# Fitting a helical minibinder to a DUF5675 family protein

How can a small protein grip a surface that is greasy in one place and charged in the next? This site, on a DUF5675 family protein from an unclassified Siphonobacter, sets a helix with exposed nonpolar side chains beside acidic residues and a loop with accessible backbone groups. A binder must cover the greasy parts without stranding the polar ones.

Target sequence: AAPLKGCPVYLPTIMELLLSRKAKNDKATIAKLSVDGLFECYTLEDKDRGLRKDMPLDRIKKIKVHGQTAIPIGRYRVKLTYSNRFKRILPEIENVPGYLGIRIHSGNKSSHTEGCPLTGAWNGKDADWISDSRKAFDKLFVQLESADKRKEEIWITIESGYGDSIQETIAMNQVLVSATNFLEARPDSLMA

Starting binder, 64 residues in three helices: MSEEEIEEAIAVVKAARDYLRERQPPGRAQLDINMLRSRVIRVLRARGVSEAEIARVVRGFRER

Predicted structure:
């Protein structure tokens, strides 16, 4: 049926993924991945070589070591697209300069990826190992599918979070949680 | 939602947004504000609040 005259336009809504890099070694990078400000899982990427999305492409190509370099920090659109390699729909990070076919998927160490972020649990020590990768991926993917069904755009921000304050992160999360909890609350009684 | 409830929601959301605006760098502040907006919209939709009422609550989330 055609829209009724005077019907309000539905508000656009974005699911914001944040991949905040926290630890690295000479092979790999561990990050925290959150969905709209709530921690979801860890990720493992190849070595962080300081790439930024706003760098000229030729500079990215000079710094990049093929199959061994984490993608540039920046903000990217994410779409659920079919992967011939994995024979399924996977989240694809679009328009990554100097890279093709970057997806979030499962895997356990840097040699399992050529720039793709891998989901999982981290033991707090080994920056080139991530466990429960498929379990973590499946949990994330349910949320991405839900956002897609709601017609929400999905965006990922990748940042260097090595120096981030734990206190400031907690404060931000508390603001988000407090505001949404208040909006869920209903008056209990006319006597109050 | 009653008009009183809408006014309270506006005040709470504005306070949260203003707190997040104080963060640096400015690009990170915008990310946090986007997250707040999305969560507010989803919570109010789950309560069955109309799109018009939700729009009033989130009106102040525009960048300039």
């Amino acid at each position: 049926a055609a829209p009724l005259k005077g019907c309000p336009v539905y508000l656009p809504t974005i699911m914001e993924l944040l991949l905040s890099r926290k630890a690295k070694n000479d092979k790999a990078t561990i990050a925290k991945l959150s969905v709209d400000g709530l921690f979801e899982c860890y990720t493992l990427e190849d070595k962080d070589r300081g790439l930024r999305k706003d760098m000229p492409l030729d500079r990215i190509k000079k710094i990049k070591v093929h199959g061994q370099t984490a993608i540039p920090i920046g903000r990217y659109r994410v779409k659920l697209t079919y992967s011939n390699r994995f024979k399924r729909i996977l989240p694809e990070i679009e328009n990554v300069p100097g890279y093709l076919g970057i997806r979030i998927h499962s895997g356990n160490k840097s040699s399992h990826t050529e720039g793709c972020p891998l989901t999982g649990a981290w033991n707090g020590k080994d920056a080139d190992w991530i466990s429960d990768s498929r379990k973590a991926f499946d949990k994330l993917f349910v949320q991405l599918e839900s956002a897609d069904k709601r017609k929400e755009e999905i965006w990922i921000t990748i940042e260097s979070g090595y120096g981030d304050s734990i206190q400031e992160t907690i404060a931000m999360n508390q603001v988000l949680v407090s505001a949404t909890n208040f909006l869920e609350a209903r008056p209990d009684s006319l006597m109050a | 939602m009653s008009e009183e409830e809408i006014e309270e929601a506006i005040a709470v959301v504005k306070a949260a947004r203003d707190y997040l605006r104080e963060r640096q760098p400015p690009g990170r502040a915008q990310l946090d504000i986007n997250m707040l907006r999305s969560r507010v919209i989803r919570v109010l939709r789950a309560r069955g609040v109309s799109e018009a009422e939700i729009a009033r609550v989130v009106r102040g989330f525009r960048e300039r």

All structures and outcomes here are computed predictions, which real binding may not follow. Each mutant is made from the incumbent, the best design so far, and compared with it. Edits carry forward only where stated. Target residues are marked as such, and all others belong to the binder.

## The target's helix and neighbouring loops

Problem: Does the Arg39→Gln mutant show enhanced predicted affinity over the incumbent?

Solution: No, predicted affinity is diminished. From helix 2, Arg39 lies against target Asp36, Leu38 and Thr180, hydrogen bonding to the threonine. Glutamine only grazes target Asp36 and Thr180. It probably lacks the reach and positive charge that suit this spot beside an acid.

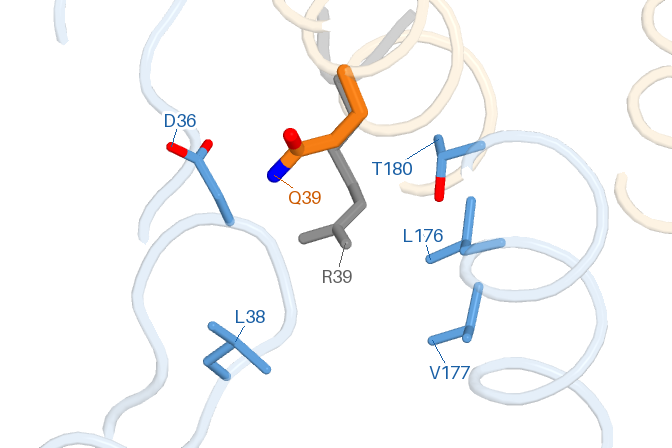
Arg39→Gln near target Asp36, Leu38 and Thr180, with the old side chain gray, the new one orange and target residues blue. Here and below, any dashes link polar atoms that lie close in one sampled model; the text counts only contacts that most of the models share.

Problem: How does Ala9→Leu look for binding?

Solution: Poor; modelled binding deteriorates. Ala9, in helix 1, hardly reaches target Leu183, whereas leucine meets both it and target Arg186. However, Val12 loses target Ala179 and Val43 loses target Thr180, so the added bulk may shift how the helices sit.

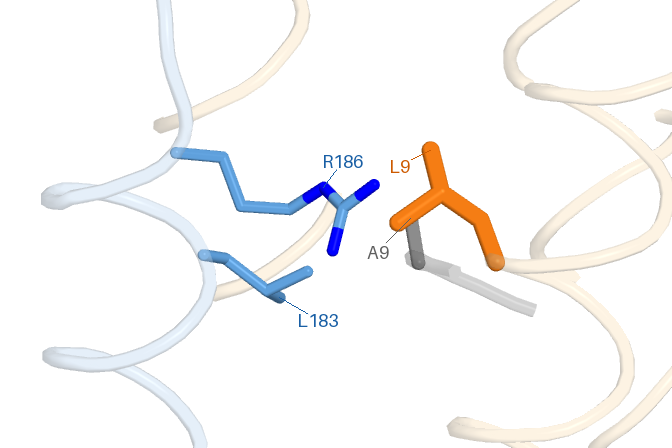
Ala9→Leu beside target Leu183 and Arg186.

Problem: How does Tyr19→Asp + Leu36→Ile + Glu51→Ser fare against the incumbent?

Solution: It is predicted to fare worse. Asp19 still meets target Val175, though a charge is an awkward partner for valine, and Ile36 keeps target Leu176. In helix 3, Ser51 touches target Val9 but gives up glutamate's contact with target Tyr10 and its hydrogen bond to the backbone of target Leu11. Any of these edits could be responsible.

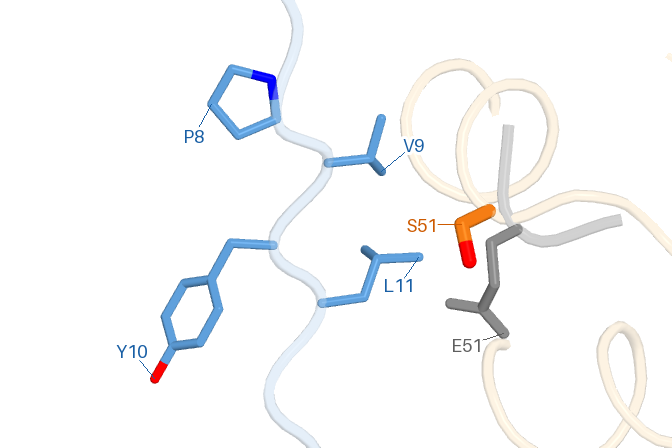
Glu51→Ser beside target Val9, Tyr10 and Leu11.

Problem: Is Glu8→Arg + Arg47→Glu + Glu51→Asp tighter, looser or the same?

Solution: Looser, by prediction. Glu8 rests against target Phe182, which Arg8 only brushes. Glu47 removes a possible repulsion with target Arg186, but also Arg47's hydrogen bond to the backbone of target Leu183. The shorter Asp51 touches target Leu11 without bonding to its backbone. These losses may together outweigh the charge relief.

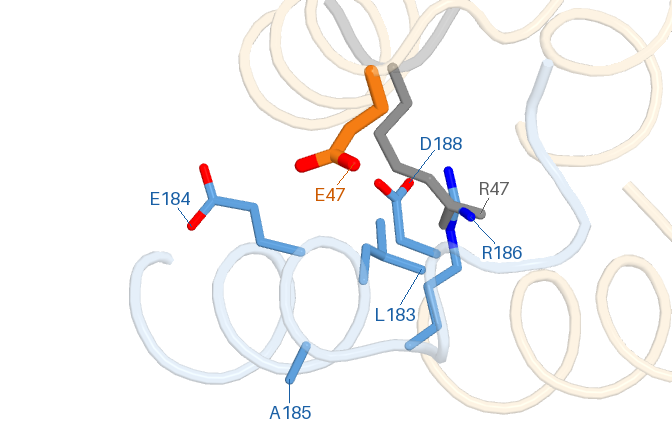
Arg47→Glu near target Leu183, Glu184 and Arg186.

## Around the target's strands

Problem: What does Ala16→Leu + Tyr19→Phe + Asn34→Ile do to affinity?

Solution: It lowers the computed affinity. Leu16 reaches target Ala179, which alanine only skims, and Phe19 keeps target Val175. Ile34 trades a hydrogen bond with target Glu16 for contact with target Ile14. Meanwhile Val12 and Leu20 lose contacts on the target's helix, hinting at crowding, though no edit is isolated.

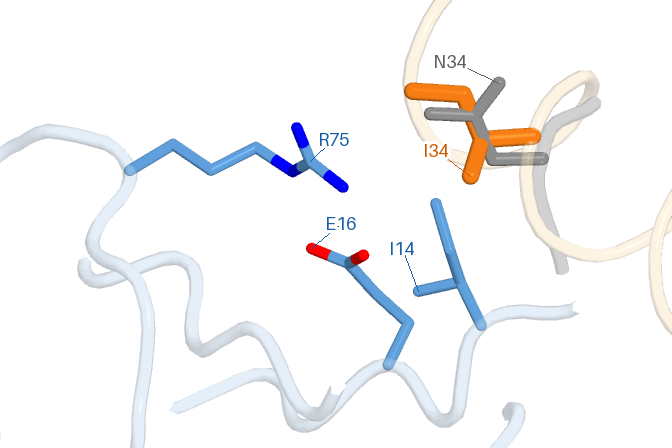
Asn34→Ile among target Ile14, Glu16 and Arg75.

Problem: Is Arg37→Phe one to keep, one to cut, or indifferent?

Solution: Cut; predicted binding worsens. Arg37 hydrogen bonds to the backbone of target Pro12. Phenylalanine cannot donate that bond and finds no lasting partner, while Ile54 loses target Leu11. The loop's exposed carbonyl appears to favor a donor.

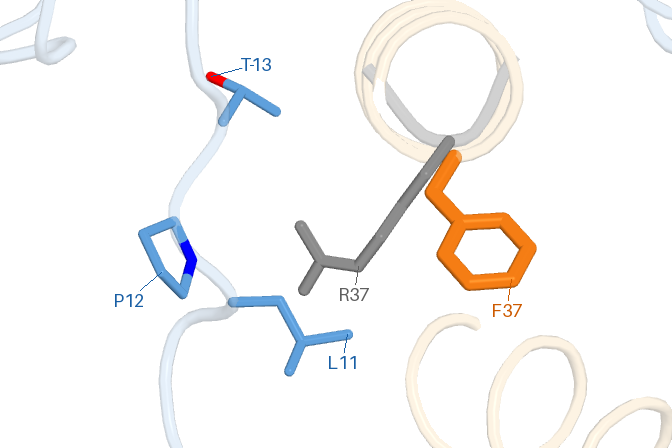
Arg37→Phe beside target Leu11, Pro12 and Thr13.

Problem: Does Asn34→Arg + Met35→His + Val40→Met enhance predicted affinity?

Solution: No, it is greatly diminished in the prediction. In the incumbent, Asn34 bonds to target Glu16, Met35 lies among target Glu16, Asp36 and Leu176, and Val40 meets target Leu183. The mutant has no reliably predicted placement, so its contacts cannot explain the result.

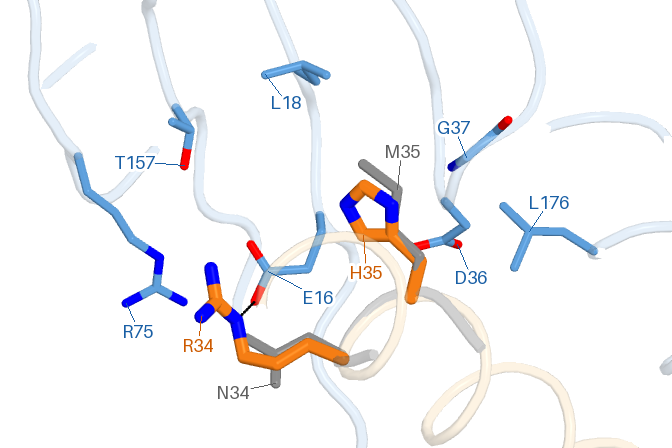
Met35→His + Asn34→Arg, with target Glu16, Asp36, Arg75 and Leu176.

## Along the binder's second helix

Problem: How does Asp32→Tyr look for binding?

Solution: Very promising; modelled binding improves greatly. Asp32 sits just at the edge of target Met172 and Leu176, while tyrosine settles against the methionine. An aromatic ring probably covers this nonpolar patch far better than a carboxylate, which prefers water. The edit carries forward into a new incumbent.

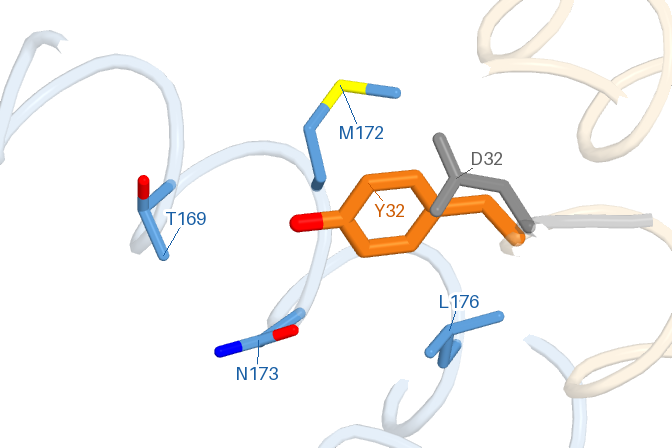
Asp32→Tyr near target Met172, Asn173 and Leu176.

Problem: How does Leu36→Val fare against the incumbent?

Solution: It fares worse in the prediction. Both side chains touch target Leu176, but with valine, Leu20 loses target Met172 and Arg39 exchanges target Leu176 for target Leu38. Valine, like the earlier isoleucine, branches near the backbone, which may suit this helical position less well than leucine's shape.

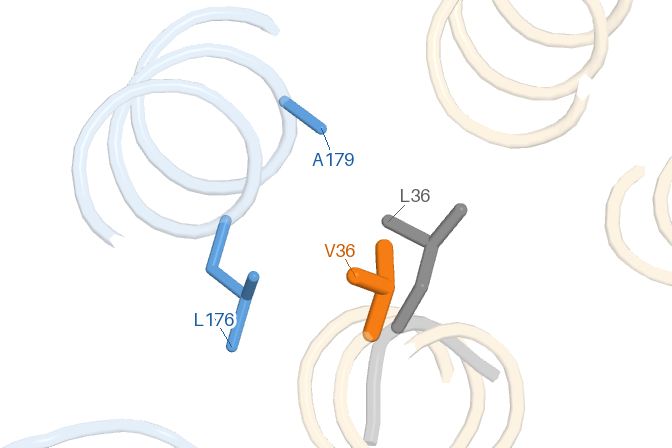
Leu36→Val facing target Leu176 and Ala179.

Problem: Is Glu8→Leu + Leu31→Tyr + Arg45→Ala tighter, looser or the same?

Solution: It is expected to be looser. Leu8 meets target Phe182 but forfeits the salt bridge Glu8 makes with target Arg186 in this incumbent. Tyr31 keeps target Glu16 and Leu18, exchanging target Thr157 for a hydrogen bond to the backbone of target Gly37. Ala45 touches target Pro8 but loses arginine's bonds to target Leu11 and Thr13. Arg42 also loses its salt bridge to target Asp36, so the combined polar losses are a plausible cause.

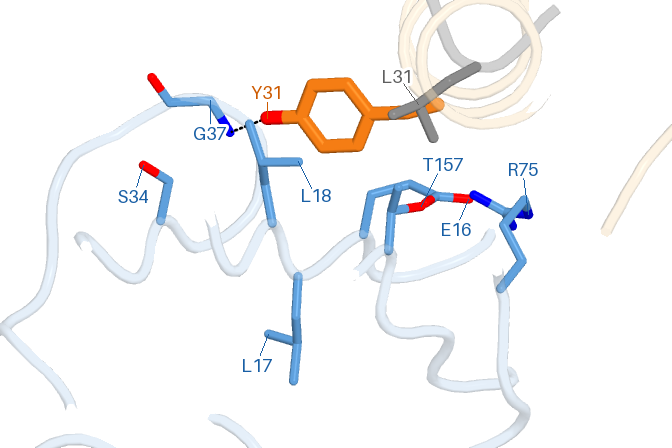
Leu31→Tyr near target Glu16, Leu18, Gly37 and Thr157.

Problem: What does Asn34→Arg alone do to affinity?

Solution: Nothing meaningful; predicted affinity holds steady. A salt bridge replaces the hydrogen bond to target Glu16, but the new charge also approaches target Arg75, and the effects may cancel. This shifts suspicion for the earlier triple mutant toward His35 or Met40, although the incumbent has since changed.

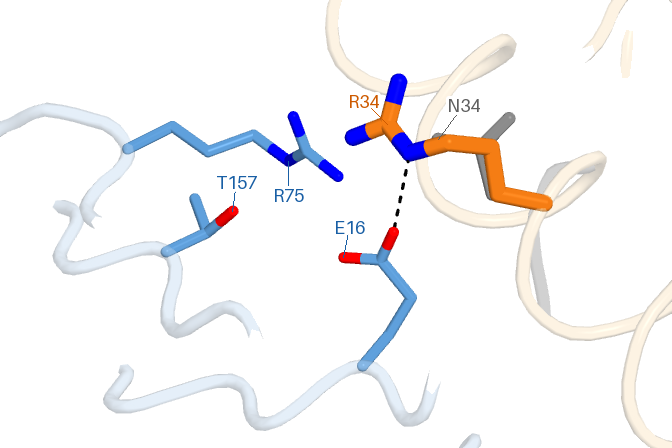
Asn34→Arg near target Glu16 and Arg75.

## The binder's first helix and its neighbours

Problem: Is Ala16→Gly + Leu20→Arg + Glu63→Ala one to keep, one to cut, or indifferent?

Solution: Cut; predicted binding worsens sharply. Arg20 keeps target Met172 but loses leucine's contact with target Val175, bringing charge to a greasy surface. Gly16 only brushes target Val175 and may destabilize helix 1. In the tail, Ala63 drops a faint contact with target Ile14. Their shares of the loss cannot be separated.

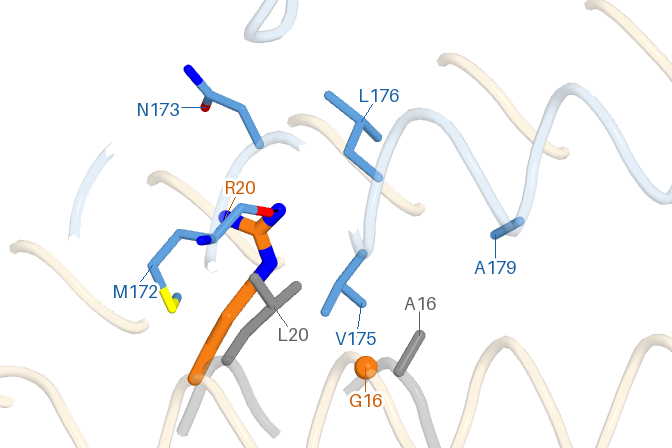
Leu20→Arg + Ala16→Gly facing target Met172, Val175 and Ala179.

Problem: Does Val13→Leu enhance predicted affinity?

Solution: No, the prediction is comparable. Leucine makes firmer contact with target Leu183 than valine does, and Leu44 gains the same partner. But Val12 loses target Ala179 and Asn34 loses its bond to target Glu16, suggesting that contacts are merely redistributed.

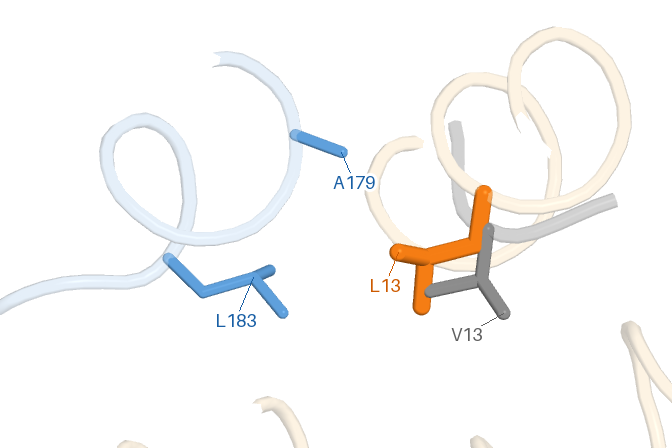
Val13→Leu beside target Ala179 and Leu183.

Problem: How does Tyr19→Thr + Leu20→Phe + Val40→Ser look for binding?

Solution: Promising; computed binding improves. Phe20 retains target Met172 and Val175 and extends to target Leu176. Thr19 keeps target Val175. Ser40 largely withdraws from target Leu183, which Val13 now meets. The ring's broader coverage is a plausible explanation, but credit belongs to the set. All three edits carry forward into a new incumbent.

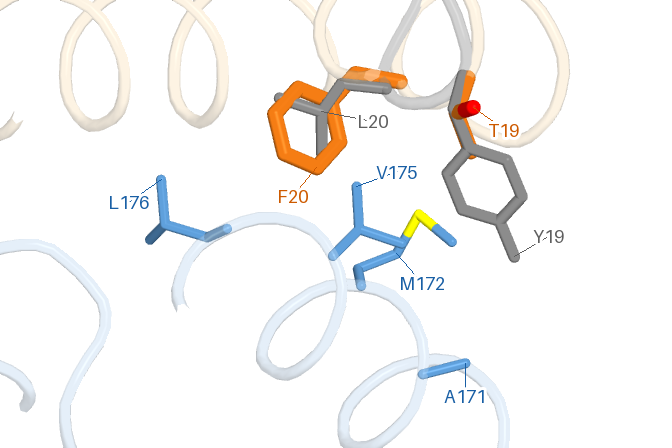
Leu20→Phe + Tyr19→Thr against target Met172, Val175 and Leu176.

## The middle and rim of the interface

Problem: How does Phe20→Thr + Arg39→His + Glu51→Leu fare against the incumbent?

Solution: It is predicted to fare far worse. Thr20 keeps only target Met172 of the ring's partners. His39 touches target Thr180 but loses the hydrogen bonds to it and to the backbone of target Asp36, echoing the shortfall of glutamine. Leu51 cannot bond to the backbone of target Leu11. Separate parts of the interface thin out together, and each may contribute.

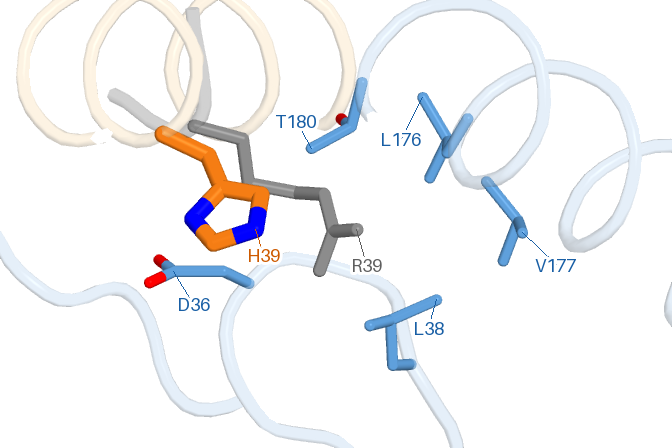
Arg39→His near target Asp36, Leu176 and Thr180.

Problem: Is Met35→Ala tighter, looser or the same?

Solution: About the same, by prediction. Methionine touches target Glu16, Asp36, Gly37 and Leu176, whereas alanine retains only the aspartate. The contacts do not explain why so much can go at so little cost. Tolerating a smaller residue also need not mean tolerating a rigid, polar ring like the earlier histidine.

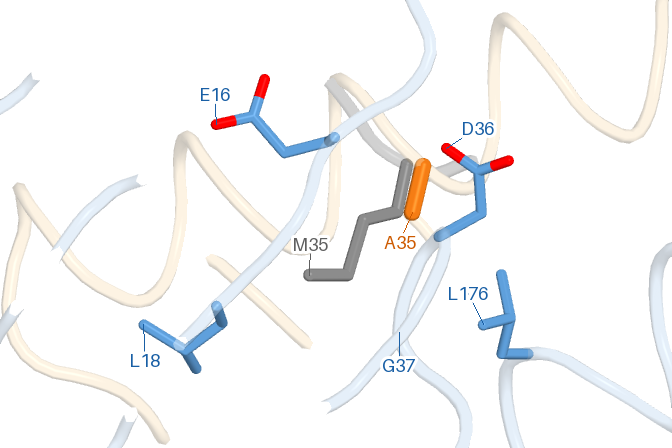
Met35→Ala among target Glu16, Asp36, Gly37 and Leu176.

Problem: What does Asn34→Met + Ser40→Leu + Arg45→Leu do to affinity?

Solution: It lowers the predicted affinity. Met34 touches target Glu16 without asparagine's hydrogen bond. Leu40 gains target Leu183 as Val13 loses it. Leu45 has no persistent partner, whereas arginine bonds to target Tyr10 and the backbone of target Leu11. As with Ala45, losing a donor to the loop may matter, but neither edit is tested alone.

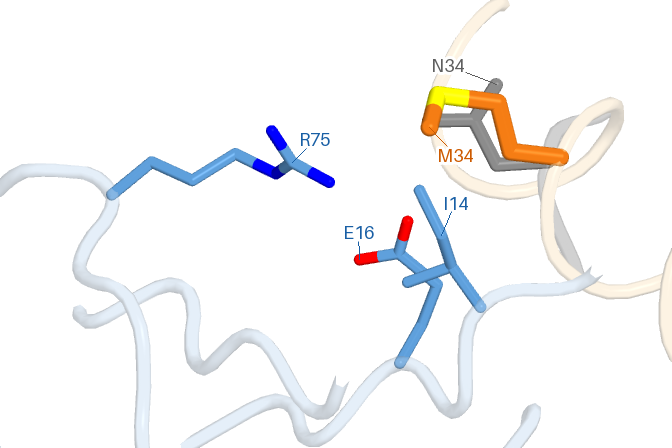
Asn34→Met near target Ile14, Glu16 and Arg75.

Problem: Is Glu5→Tyr one to keep, one to cut, or indifferent?

Solution: Indifferent; modelled binding is flat, so the incumbent stays. Glu5, near the start of helix 1, has no regular partner. Tyrosine bonds to the backbone of target Leu183 and lies against target Arg186 and Asp188. These rim contacts may be too exposed to water to add much.

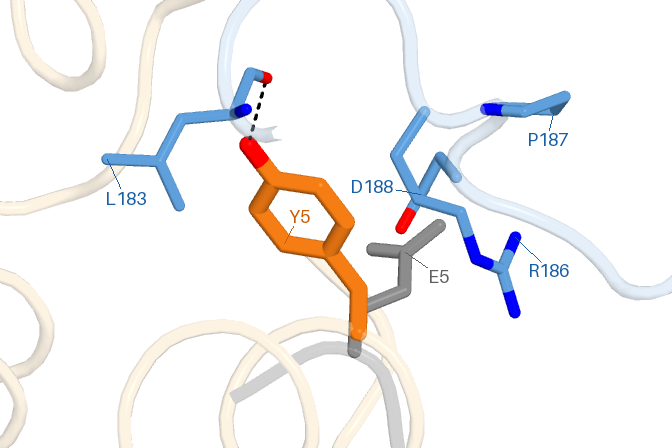
Glu5→Tyr near target Leu183, Arg186 and Asp188.

## What this target wants from a binder

The best design overall carries Tyr19→Thr + Leu20→Phe + Asp32→Tyr + Val40→Ser. It is predicted to bind far better than the start, with a confidently modelled interface.

Final sequence: MSEEEIEEAIAVVKAARDTFRERQPPGRAQLYINMLRSRSIRVLRARGVSEAEIARVVRGFRER

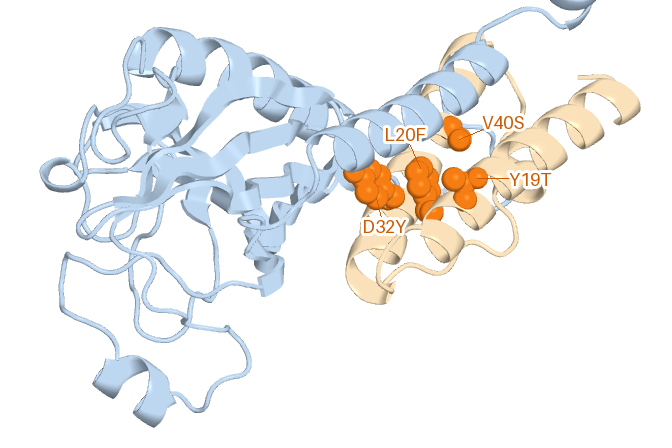
The final complex, with the target pale blue, the binder pale orange and side chains that differ from the start as orange spheres.

The predictions favor aromatic cover for the nonpolar patch around target Met172, Val175 and Leu176. The clearest evidence is for Tyr32, which in the final model also hydrogen bonds to target Asn173. Phe20 is supported only as part of a set, and leucine is preferred to valine at position 36.

Beside that patch, they favor long hydrogen bond donors: Arg39 for target Asp36 and Thr180, and Arg37 for the backbone of target Pro12. Arg45 and Glu51 also bond to the target's loop, though their value is inferred only from combined edits. Arg28 and Arg42 pair with target acids but are never varied. Position 34 accepts asparagine or arginine, and position 35 methionine or alanine.

The predictions argue against replacing Arg37 with a nonpolar ring or shortening Arg39 and, less directly, against charged or small polar residues at position 20. Extra bulk at positions 5, 9 and 13, near target Leu183, adds contacts without improving predicted binding.